# Shaping a minibinder against a bacterial conserved domain protein

The target, a bacterial conserved domain protein or possibly one domain of it, reads: MLLKDNQELQLIKNSIIEGMLDYIVNDDNPAYTKADVEEFDRILEEHLLALSKTENKNSAMKCVKMTVIKLNQLNQKAGEELIETDQREGICEYIIKAGVLLGFNNENEDITEEWREW

The starting design, a 94-residue minibinder, reads: SAESAAKRILHQLEFARERALDDPDLLKEIEELIELTKKALASEKKRKEYLEQAVKAADELIKVVEAMKKKRILFDRKNAVNLKKALEKAAALA

Predicted complex (target, then binder):
């Protein structure tokens, strides 16, 4: 089974996106746009594709690093308001679970911490 | 606006509170921040004062998180520092 087809990973990502879109619709002056959310979606989907091509933990962690750095950059563009407490939990759950499904890490390892600015 | 920023901070604190129910020390610090943020929302006249108190209270949250030996993804030091920064921005706007 391809990671991109994993229902649990897609539910996590879509739940984050729904929250972001709900914020945009209901806030009078939102800090970020639908285009930012679309870029967020692309970053997470590309992570699954890249991670699926890795064969060992070292290369998997390079994928994690790259994804976290891209999220750092997107968050900085949004004035550090795209990734708040609830988004952080969901994103970390997504990245950690993808690695667990491929056998690179366990659920108790925060493999994002070293590179996360959020 | 300071009010808009404080409302967003309150939402994020309430989210964090639901994840802290099993840790009394962490819960206590989060609930103190919630109380101060609610007071800031309730009083435009004292908003800056309450938000500045919340900034100081966030230092205790950071200490509690540091004592946890990095057991939690949501409540790491970076998370607590970012909450403090958000409170500082809101206080500056008030």
């Amino acid at each position: 089974m391809l990671l991109k087809d994993n229902q649990e990973l897609q539910l996590i990502k879509n739940s984050i996106i729904e929250g972001m879109l709900d914020y945009i619709v209901n806030d009078d002056n939102p800090a970020y746009t639908k285009a930012d959310v679309e870029e967020f979606d692309r970053i997470l989907e590309e992570h699954l594709l890249a991670l699926s091509k890795t064969e060992n933990k070292n290369s998997a962690m390079k994928c994690v690093k790259m994804t976290v750095i891209k999220l750092n950059q997107l968050n900085q563009k949004a004035g550090e308001e795209l990734i708040e407490t609830d988004q952080r939990e969901g994103i970390c759950e997504y990245i950690i679970k993808a690695g667990v499904l491929l056998g690179f890490n366990n659920e108790n390892e925060d493999i994002t911490e070293e590179w996360r600015e959020w | 606006s300071a009010e808009s920023a404080a409302k967003r901070i309150l939402h994020q604190l309430e989210f964090a509170r639901e994840r802290a129910l099993d840790d009394p020390d962490l819960l206590k610090e989060i609930e103190e921040l919630i109380e101060l943020t609610k007071k800031a929302l309730a009083s435009e006249k004292k908003r800056k004062e309450y938000l500045e108190q919340a900034v100081k209270a966030a230092d205790e949250l950071i200490k509690v998180v540091e004592a946890m030996k990095k057991k939690r993804i949501l409540f790491d030091r970076k998370n607590a520092v970012n909450l403090k920064k958000a409170l500082e921005k809101a206080a500056a706007l008030a």

The site is rich in acidic residues. The binder's first helix runs past the target's Tyr23, Glu81 and the stretch from Glu84 to Glu89, while a binder loop and the start of its fourth helix reach the target's Arg88, Cys92 and Arg116 to Trp118. Every structure and binding outcome here comes from computation, and none has been tested by experiment. Each variant is built on the running best and compared with it, and all swaps are in the binder.

## The first helix and the loop

Problem: Binder Arg8 packs against and hydrogen-bonds to target Tyr23, and forms salt bridges with target Glu81 and Glu84. What does R8Y do?

Solution: It is expected to hurt, and the model cannot place the variant reliably. Tyrosine lacks the positive charge that probably suits these two glutamates.

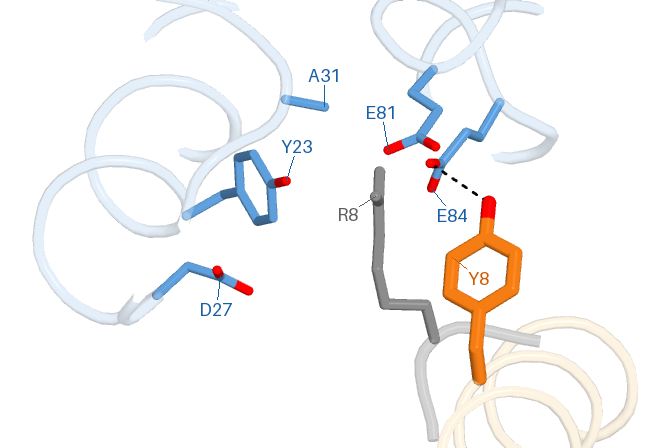
R8Y near target Tyr23, Glu81 and Glu84, with the old side chain in gray, the new one in orange and target residues in blue. These views use one predicted model apiece and draw its polar contacts as dashes; some don't hold up in repeat predictions, and the text doesn't count them.

Problem: Binder Phe15 and Leu74 both rest on target Thr85 and Glu89, and binder Lys78 lies along target Arg116 to Trp118. How does a variant with F15L, L74K and K78E fare?

Solution: It is predicted to bind more weakly, with no dependable pose. Lost packing or the reversed charge beside target Glu117 could be responsible, but the swaps cannot be separated.

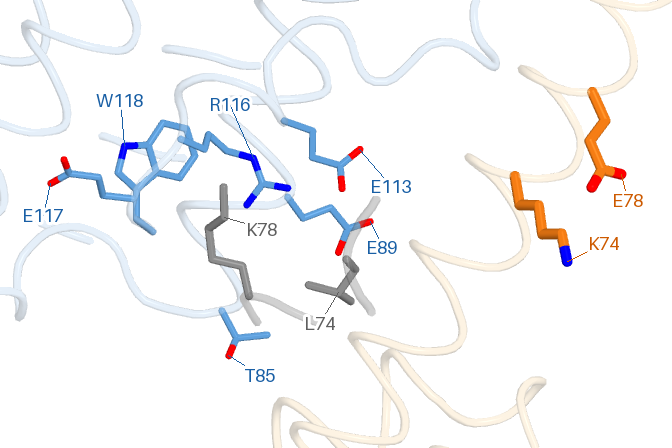
K78E and L74K, laid onto the earlier pose, near target Thr85, Glu89, Glu113 and Arg116 to Trp118.

## Around the target's Thr85 and Asp27

Problem: Binder Leu83 only grazes target Thr85. What follows from L83Y?

Solution: The swap is computed to be strongly favorable and joins the running best. Tyr83 hydrogen-bonds to Thr85, suggesting that a longer side chain with a polar tip suits this spot. Other contacts shift too: binder Ile73 leaves target Ile96, and its backbone bonds to target Arg88.

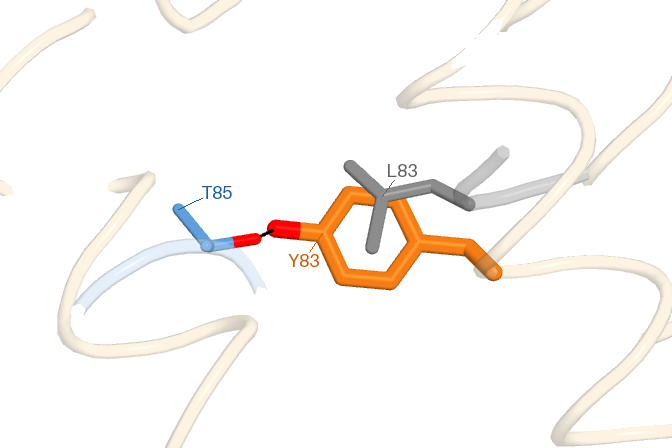
L83Y beside target Thr85.

Problem: Binder Ala5 and Lys69 have no lasting partners, and His11 hydrogen-bonds to target Asp86. What do A5K, H11K and K69P do together?

Solution: They are predicted to be beneficial, and all three carry forward. Lys5 forms salt bridges with target Asp27 and Glu81 and bonds to the backbone of target Asn29. Lys11 pairs with target Asp22, Pro69 stays off the interface, and binder Arg8 gives up Glu81. Added positive charge plausibly suits this acidic surface, though no single swap can take the credit.

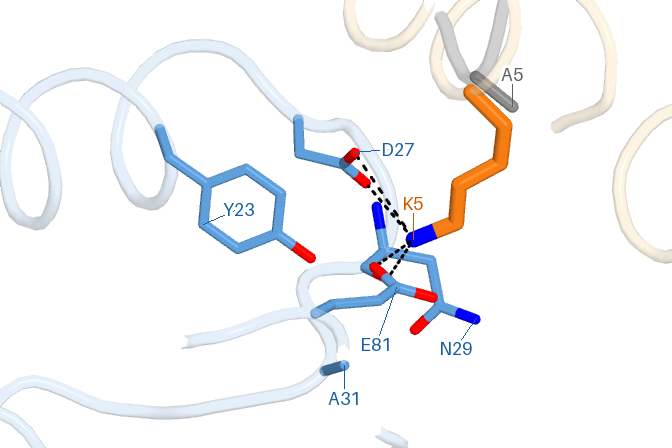
A5K near target Asp27, Asn29 and Glu81.

## The target's Arg88 and Glu89

Problem: Binder Arg19 forms a salt bridge with target Glu89, Asn79 hydrogen-bonds to target Thr85, and Glu44 has no partner. What about R19G, E44P and N79G?

Solution: This variant is predicted to bind far more weakly. Gly19 and Pro44 make no stable contact, and Gly79 merely brushes target Arg88. Two polar links vanish, and glycine may also loosen both helices.

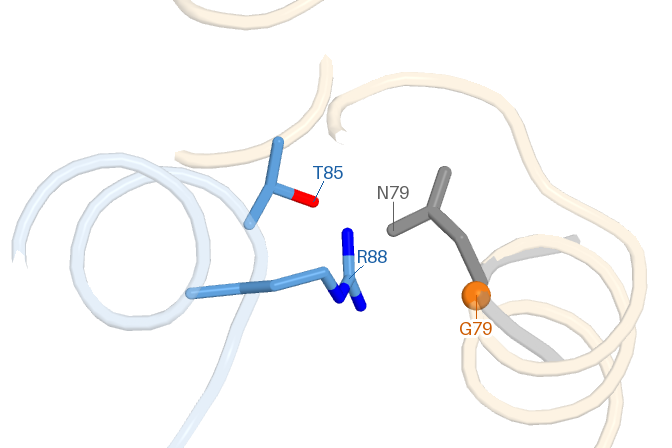
N79G near target Thr85 and Arg88.

Problem: What happens with R19G alone, at the arginine that pairs with target Glu89?

Solution: It is computed to be strongly unfavorable. The salt bridge disappears, and binder Ile73 and Leu74 lose some packing. Arg19 thus seems important in itself, through its charge, its support of the helix, or both.

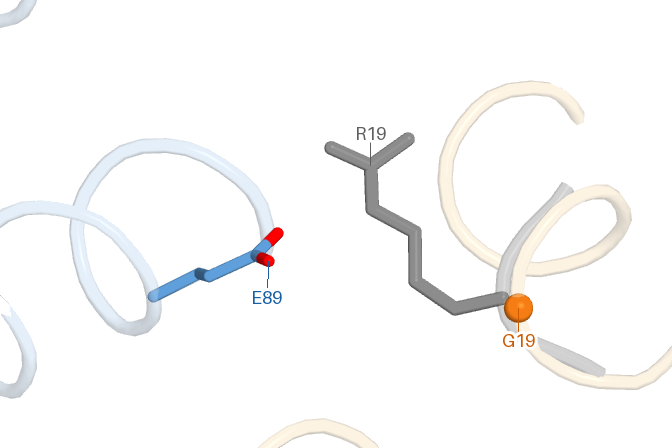
R19G beside target Glu89.

Problem: Binder Ala16 skims target Thr85, Ile73 sits against target Arg88, Cys92 and Asp110, and Asn79 bonds to Thr85. How do A16S, I73G and N79L fare?

Solution: They are expected to hurt badly. Ser16 changes little, Gly73 loses touch with the target, and Leu79 packs on Thr85 and Arg88 without the hydrogen bond. Removing the loop's hydrophobic side chain is one plausible cause.

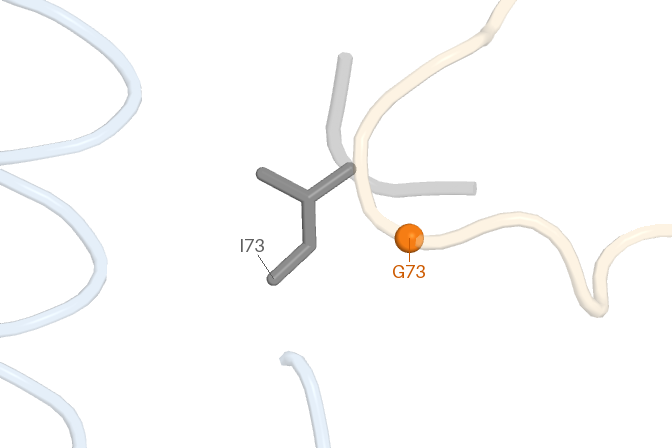
I73G, with the old binder laid onto the new pose and no target residue close enough to draw.

## The binder's second and fourth helices

Problem: Neither Arg77 nor Leu93, in the binder's fourth helix, makes steady contact with the target. What do R77P and L93E do?

Solution: The pair is predicted to be highly deleterious. Neither new residue engages the target, so direct contacts do not explain it. Proline may distort the helix, or glutamate may disturb its packing. Farther off, binder Lys5 loses target Asp27.

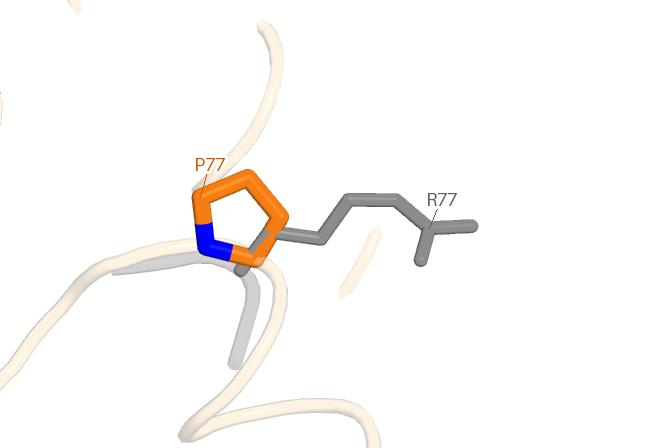
R77P, with no target residue close enough to draw.

Problem: Binder Asp25, in the second helix, also has no target partner. How does D25K compare?

Solution: It is predicted to be neutral and is not kept. Lys25 finds no partner either, so extra positive charge seems to offer little away from the interface.

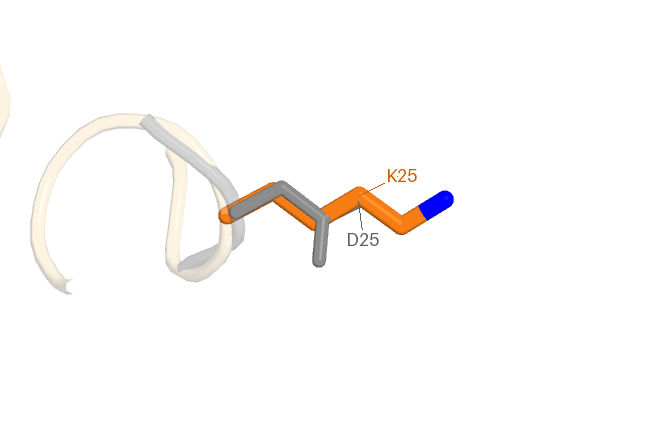
D25K, with no target residue close enough to draw.

## Both helices along the acidic surface

Problem: Binder Arg19 pairs with target Glu89, and Asn79 bonds to target Thr85. What do R19G and N79G do with Glu44 left in place?

Solution: The result is again computed to be very unfavorable. Both links go, as do the salt bridges from binder Lys5 and Lys11 to target Asp27 and Asp22. Since R19G is so costly alone, the share of N79G remains unclear.

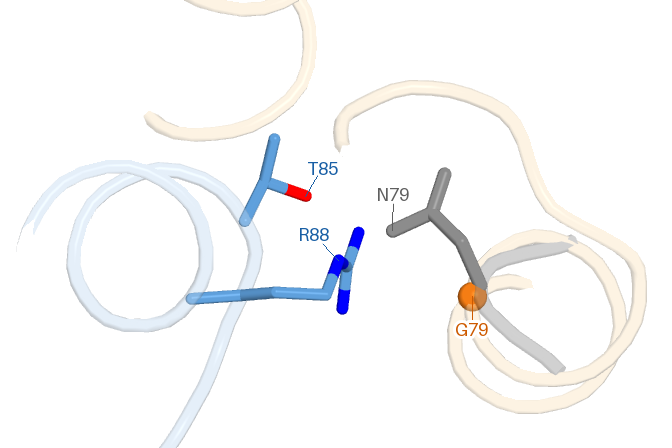
N79G near target Thr85 and Arg88.

Problem: Binder Asn79 and Tyr83 both bond to target Thr85, while Lys89 engages target Glu81 and the backbone of target Gly79. What follows from N79R, Y83L and K89R?

Solution: Much weaker binding is predicted. Binder Arg89 pairs with target Glu80 and Glu81, but Leu83 loses contact and Arg79 puts its charge beside target Arg88. Undoing the tyrosine swap probably contributes, and repulsion may add to it.

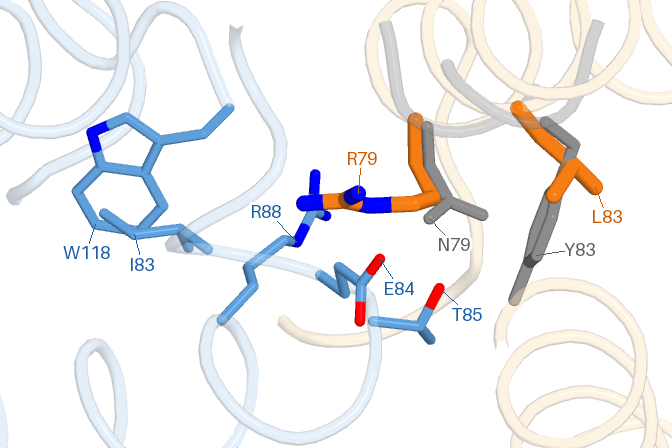
N79R and Y83L near target Glu84, Thr85 and Arg88.

Problem: Binder Arg8 now lies on target Tyr23 and pairs with target Glu84, Ala16 skims target Thr85, and Lys89 pairs with target Glu81. What about R8M, A16Y and K89Y?

Solution: They are expected to hurt greatly, and the binding pose becomes uncertain. Two charges that complement the target are gone, and tyrosine may crowd position 16.

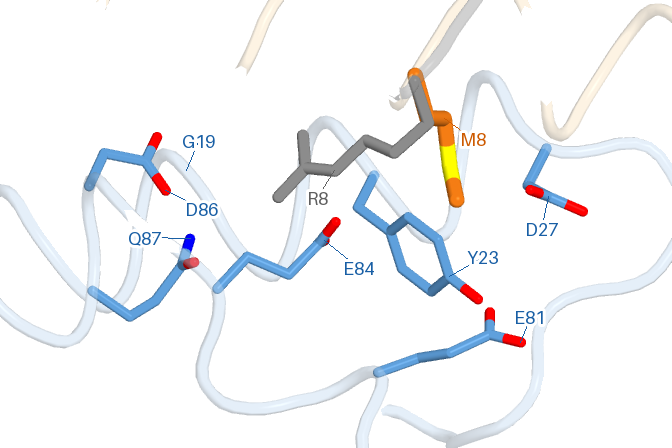
R8M, laid onto the earlier pose, near target Tyr23, Glu81 and Glu84.

Problem: Binder Lys5 reaches target Asp27, Asn29 and Glu81, Asn79 bonds to target Thr85, and Lys89 shares Glu81. How do K5R, N79M and K89F fare?

Solution: The set is predicted to be deleterious. Arg5 keeps only the Glu81 salt bridge, while Met79 and Phe89 just brush the target. Binder Arg8 regains Glu81, apparently too little to offset the lost polar contacts.

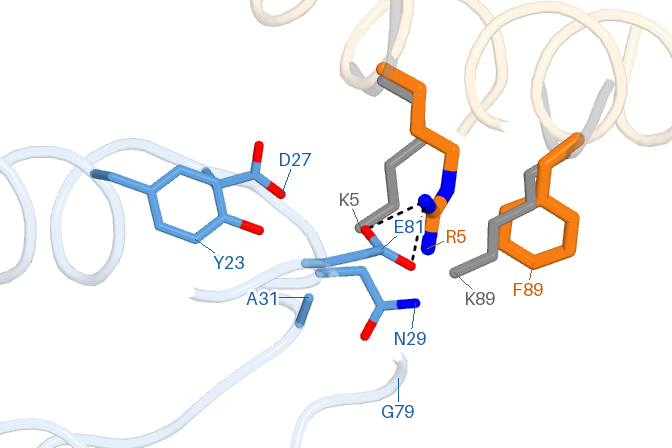
K5R and K89F near target Asp27, Asn29 and Glu81.

Problem: Binder Ser4 touches target Asp27 and hydrogen-bonds to target Asp28, while Arg8 meets target Tyr23 and Glu84. What do S4A and R8L do?

Solution: They are computed to be strongly unfavorable, and no trustworthy pose emerges. Tyrosine, methionine and leucine at position 8 all coincide with an uncertain pose, which suggests its charge matters, although only tyrosine is tested alone.

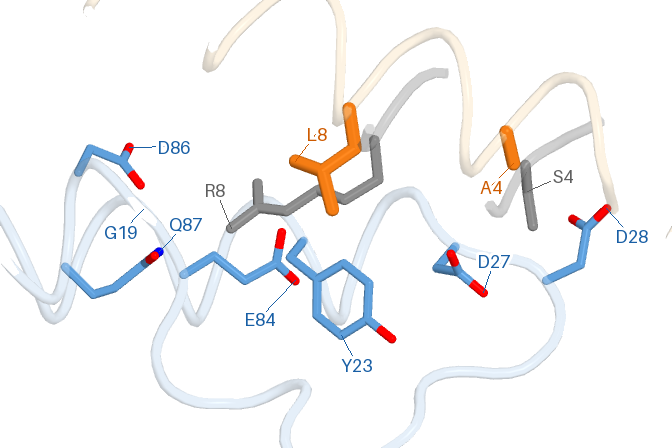
R8L and S4A near target Tyr23, Asp27, Asp28 and Glu84.

Problem: Binder Phe15 covers target Thr85, Asp86 and Glu89, Lys78 lies on target Glu117 and Trp118, and Lys85 pairs with target Glu80. What about F15R, K78Y and K85Y?

Solution: The variant is predicted to bind far more weakly, and its placement is unresolved. Losing the aromatic ring or either lysine could explain this.

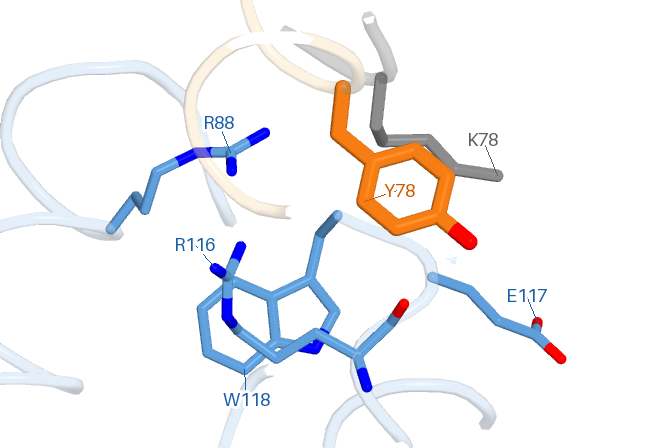
K78Y, laid onto the earlier pose, near target Arg116, Glu117 and Trp118.

## The target's stretch from Ile83 to Glu89

Problem: Binder Leu74 packs against target Thr85, Arg88 and Glu89, and Asn82 lightly touches target Arg88 and Trp118. What follows from L74I and N82Q?

Solution: The pair is expected to help and enters the running best. Ile74 still covers Thr85 and Glu89, Gln82 hydrogen-bonds to the backbone of target Ile83, and binder Asn79 gains packing on Arg88. Glutamine's extra reach may matter, but neither swap is tested alone.

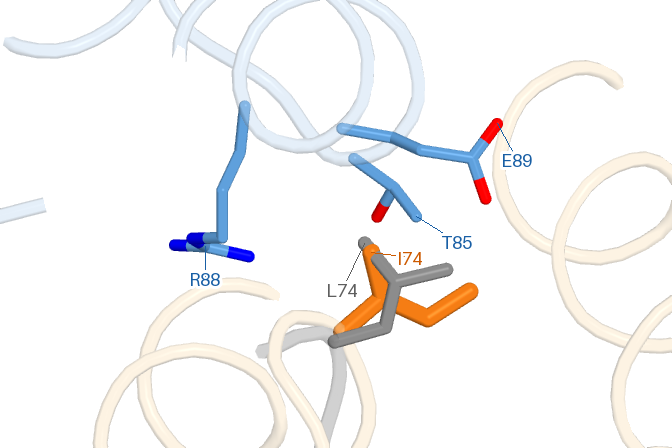
L74I near target Thr85, Arg88 and Glu89.

Problem: Binder Gln12 bonds to the backbone of target Thr85 and Asp86 and to the Asp86 side chain. Binder Asn79 bonds to Thr85 and rests on target Arg88. How do Q12N and N79D fare?

Solution: They are predicted to be highly deleterious. Asp79 keeps its contacts and adds a salt bridge with Arg88, but Asn12 holds only target Glu84. The new bridge apparently cannot make up for the lost hydrogen bonds.

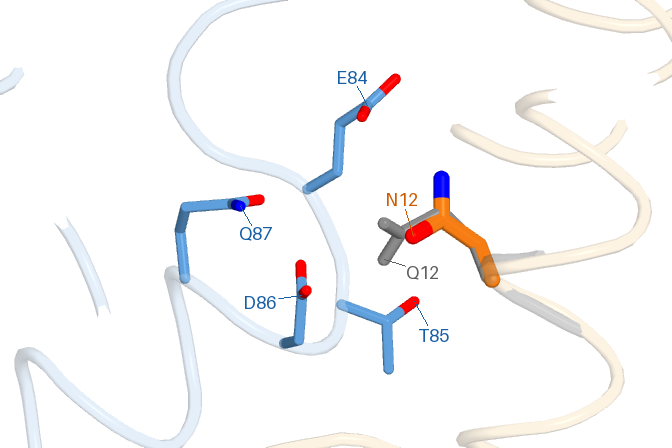
Q12N near target Glu84, Thr85 and Asp86.

Problem: What does Q12N do alone, at the glutamine bonded to target Thr85 and Asp86?

Solution: It is expected to hurt, though less than the pair. Asn12 only packs on Thr85, presumably being one carbon too short for those bonds. The comparison hints that N79D adds its own cost, which its contacts do not explain.

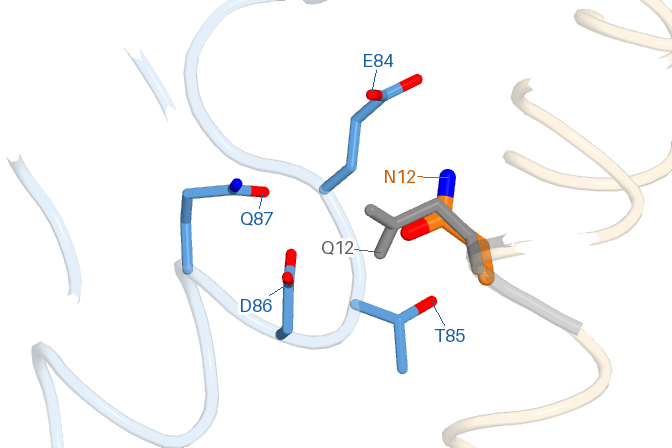
Q12N near target Glu84, Thr85 and Asp86.

## What the target wants

The best design carries A5K, H11K, K69P, L74I, N82Q and L83Y. It has a confidently modelled interface and is predicted to bind far more tightly than the start.

Its sequence is: SAESKAKRILKQLEFARERALDDPDLLKEIEELIELTKKALASEKKRKEYLEQAVKAADELIKVVEAMPKKRIIFDRKNAVQYKKALEKAAALA

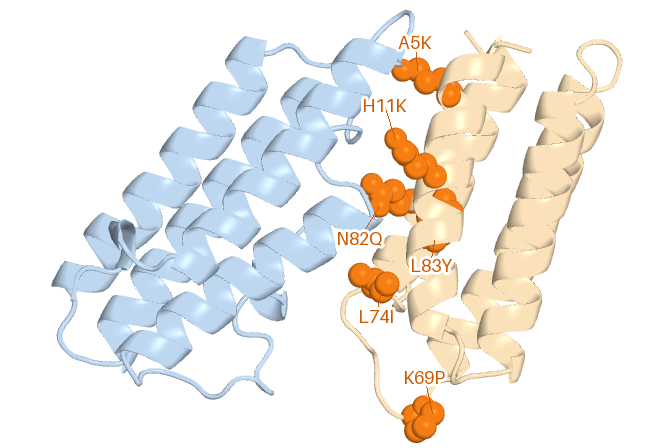
The whole complex, with the target in pale blue, the binder in pale orange and side chains that differ from the start as orange spheres.

The predictions favor a binder whose first helix answers the target's acidic residues with positive charge: Arg8 for Glu84, Arg19 for Glu89 and, on evidence from combined swaps, Lys5 for Asp27 and Glu81 and Lys11 for Asp22. Around target Thr85 and Asp86, they favor polar side chains with enough reach, notably binder Gln12 and Tyr83.

Less directly, they support Asn79 and Gln82 for hydrogen bonds, Phe15, Ile73 and Ile74 for hydrophobic packing, and lysines at binder positions 78, 85 and 89 facing target glutamates.

They argue against uncharged residues at position 8, glycine at 19 and a shorter side chain at 12. Glycine at 73 and proline at 77 are also suspect, and added charge that reaches no partner, as at 25, brings no predicted gain.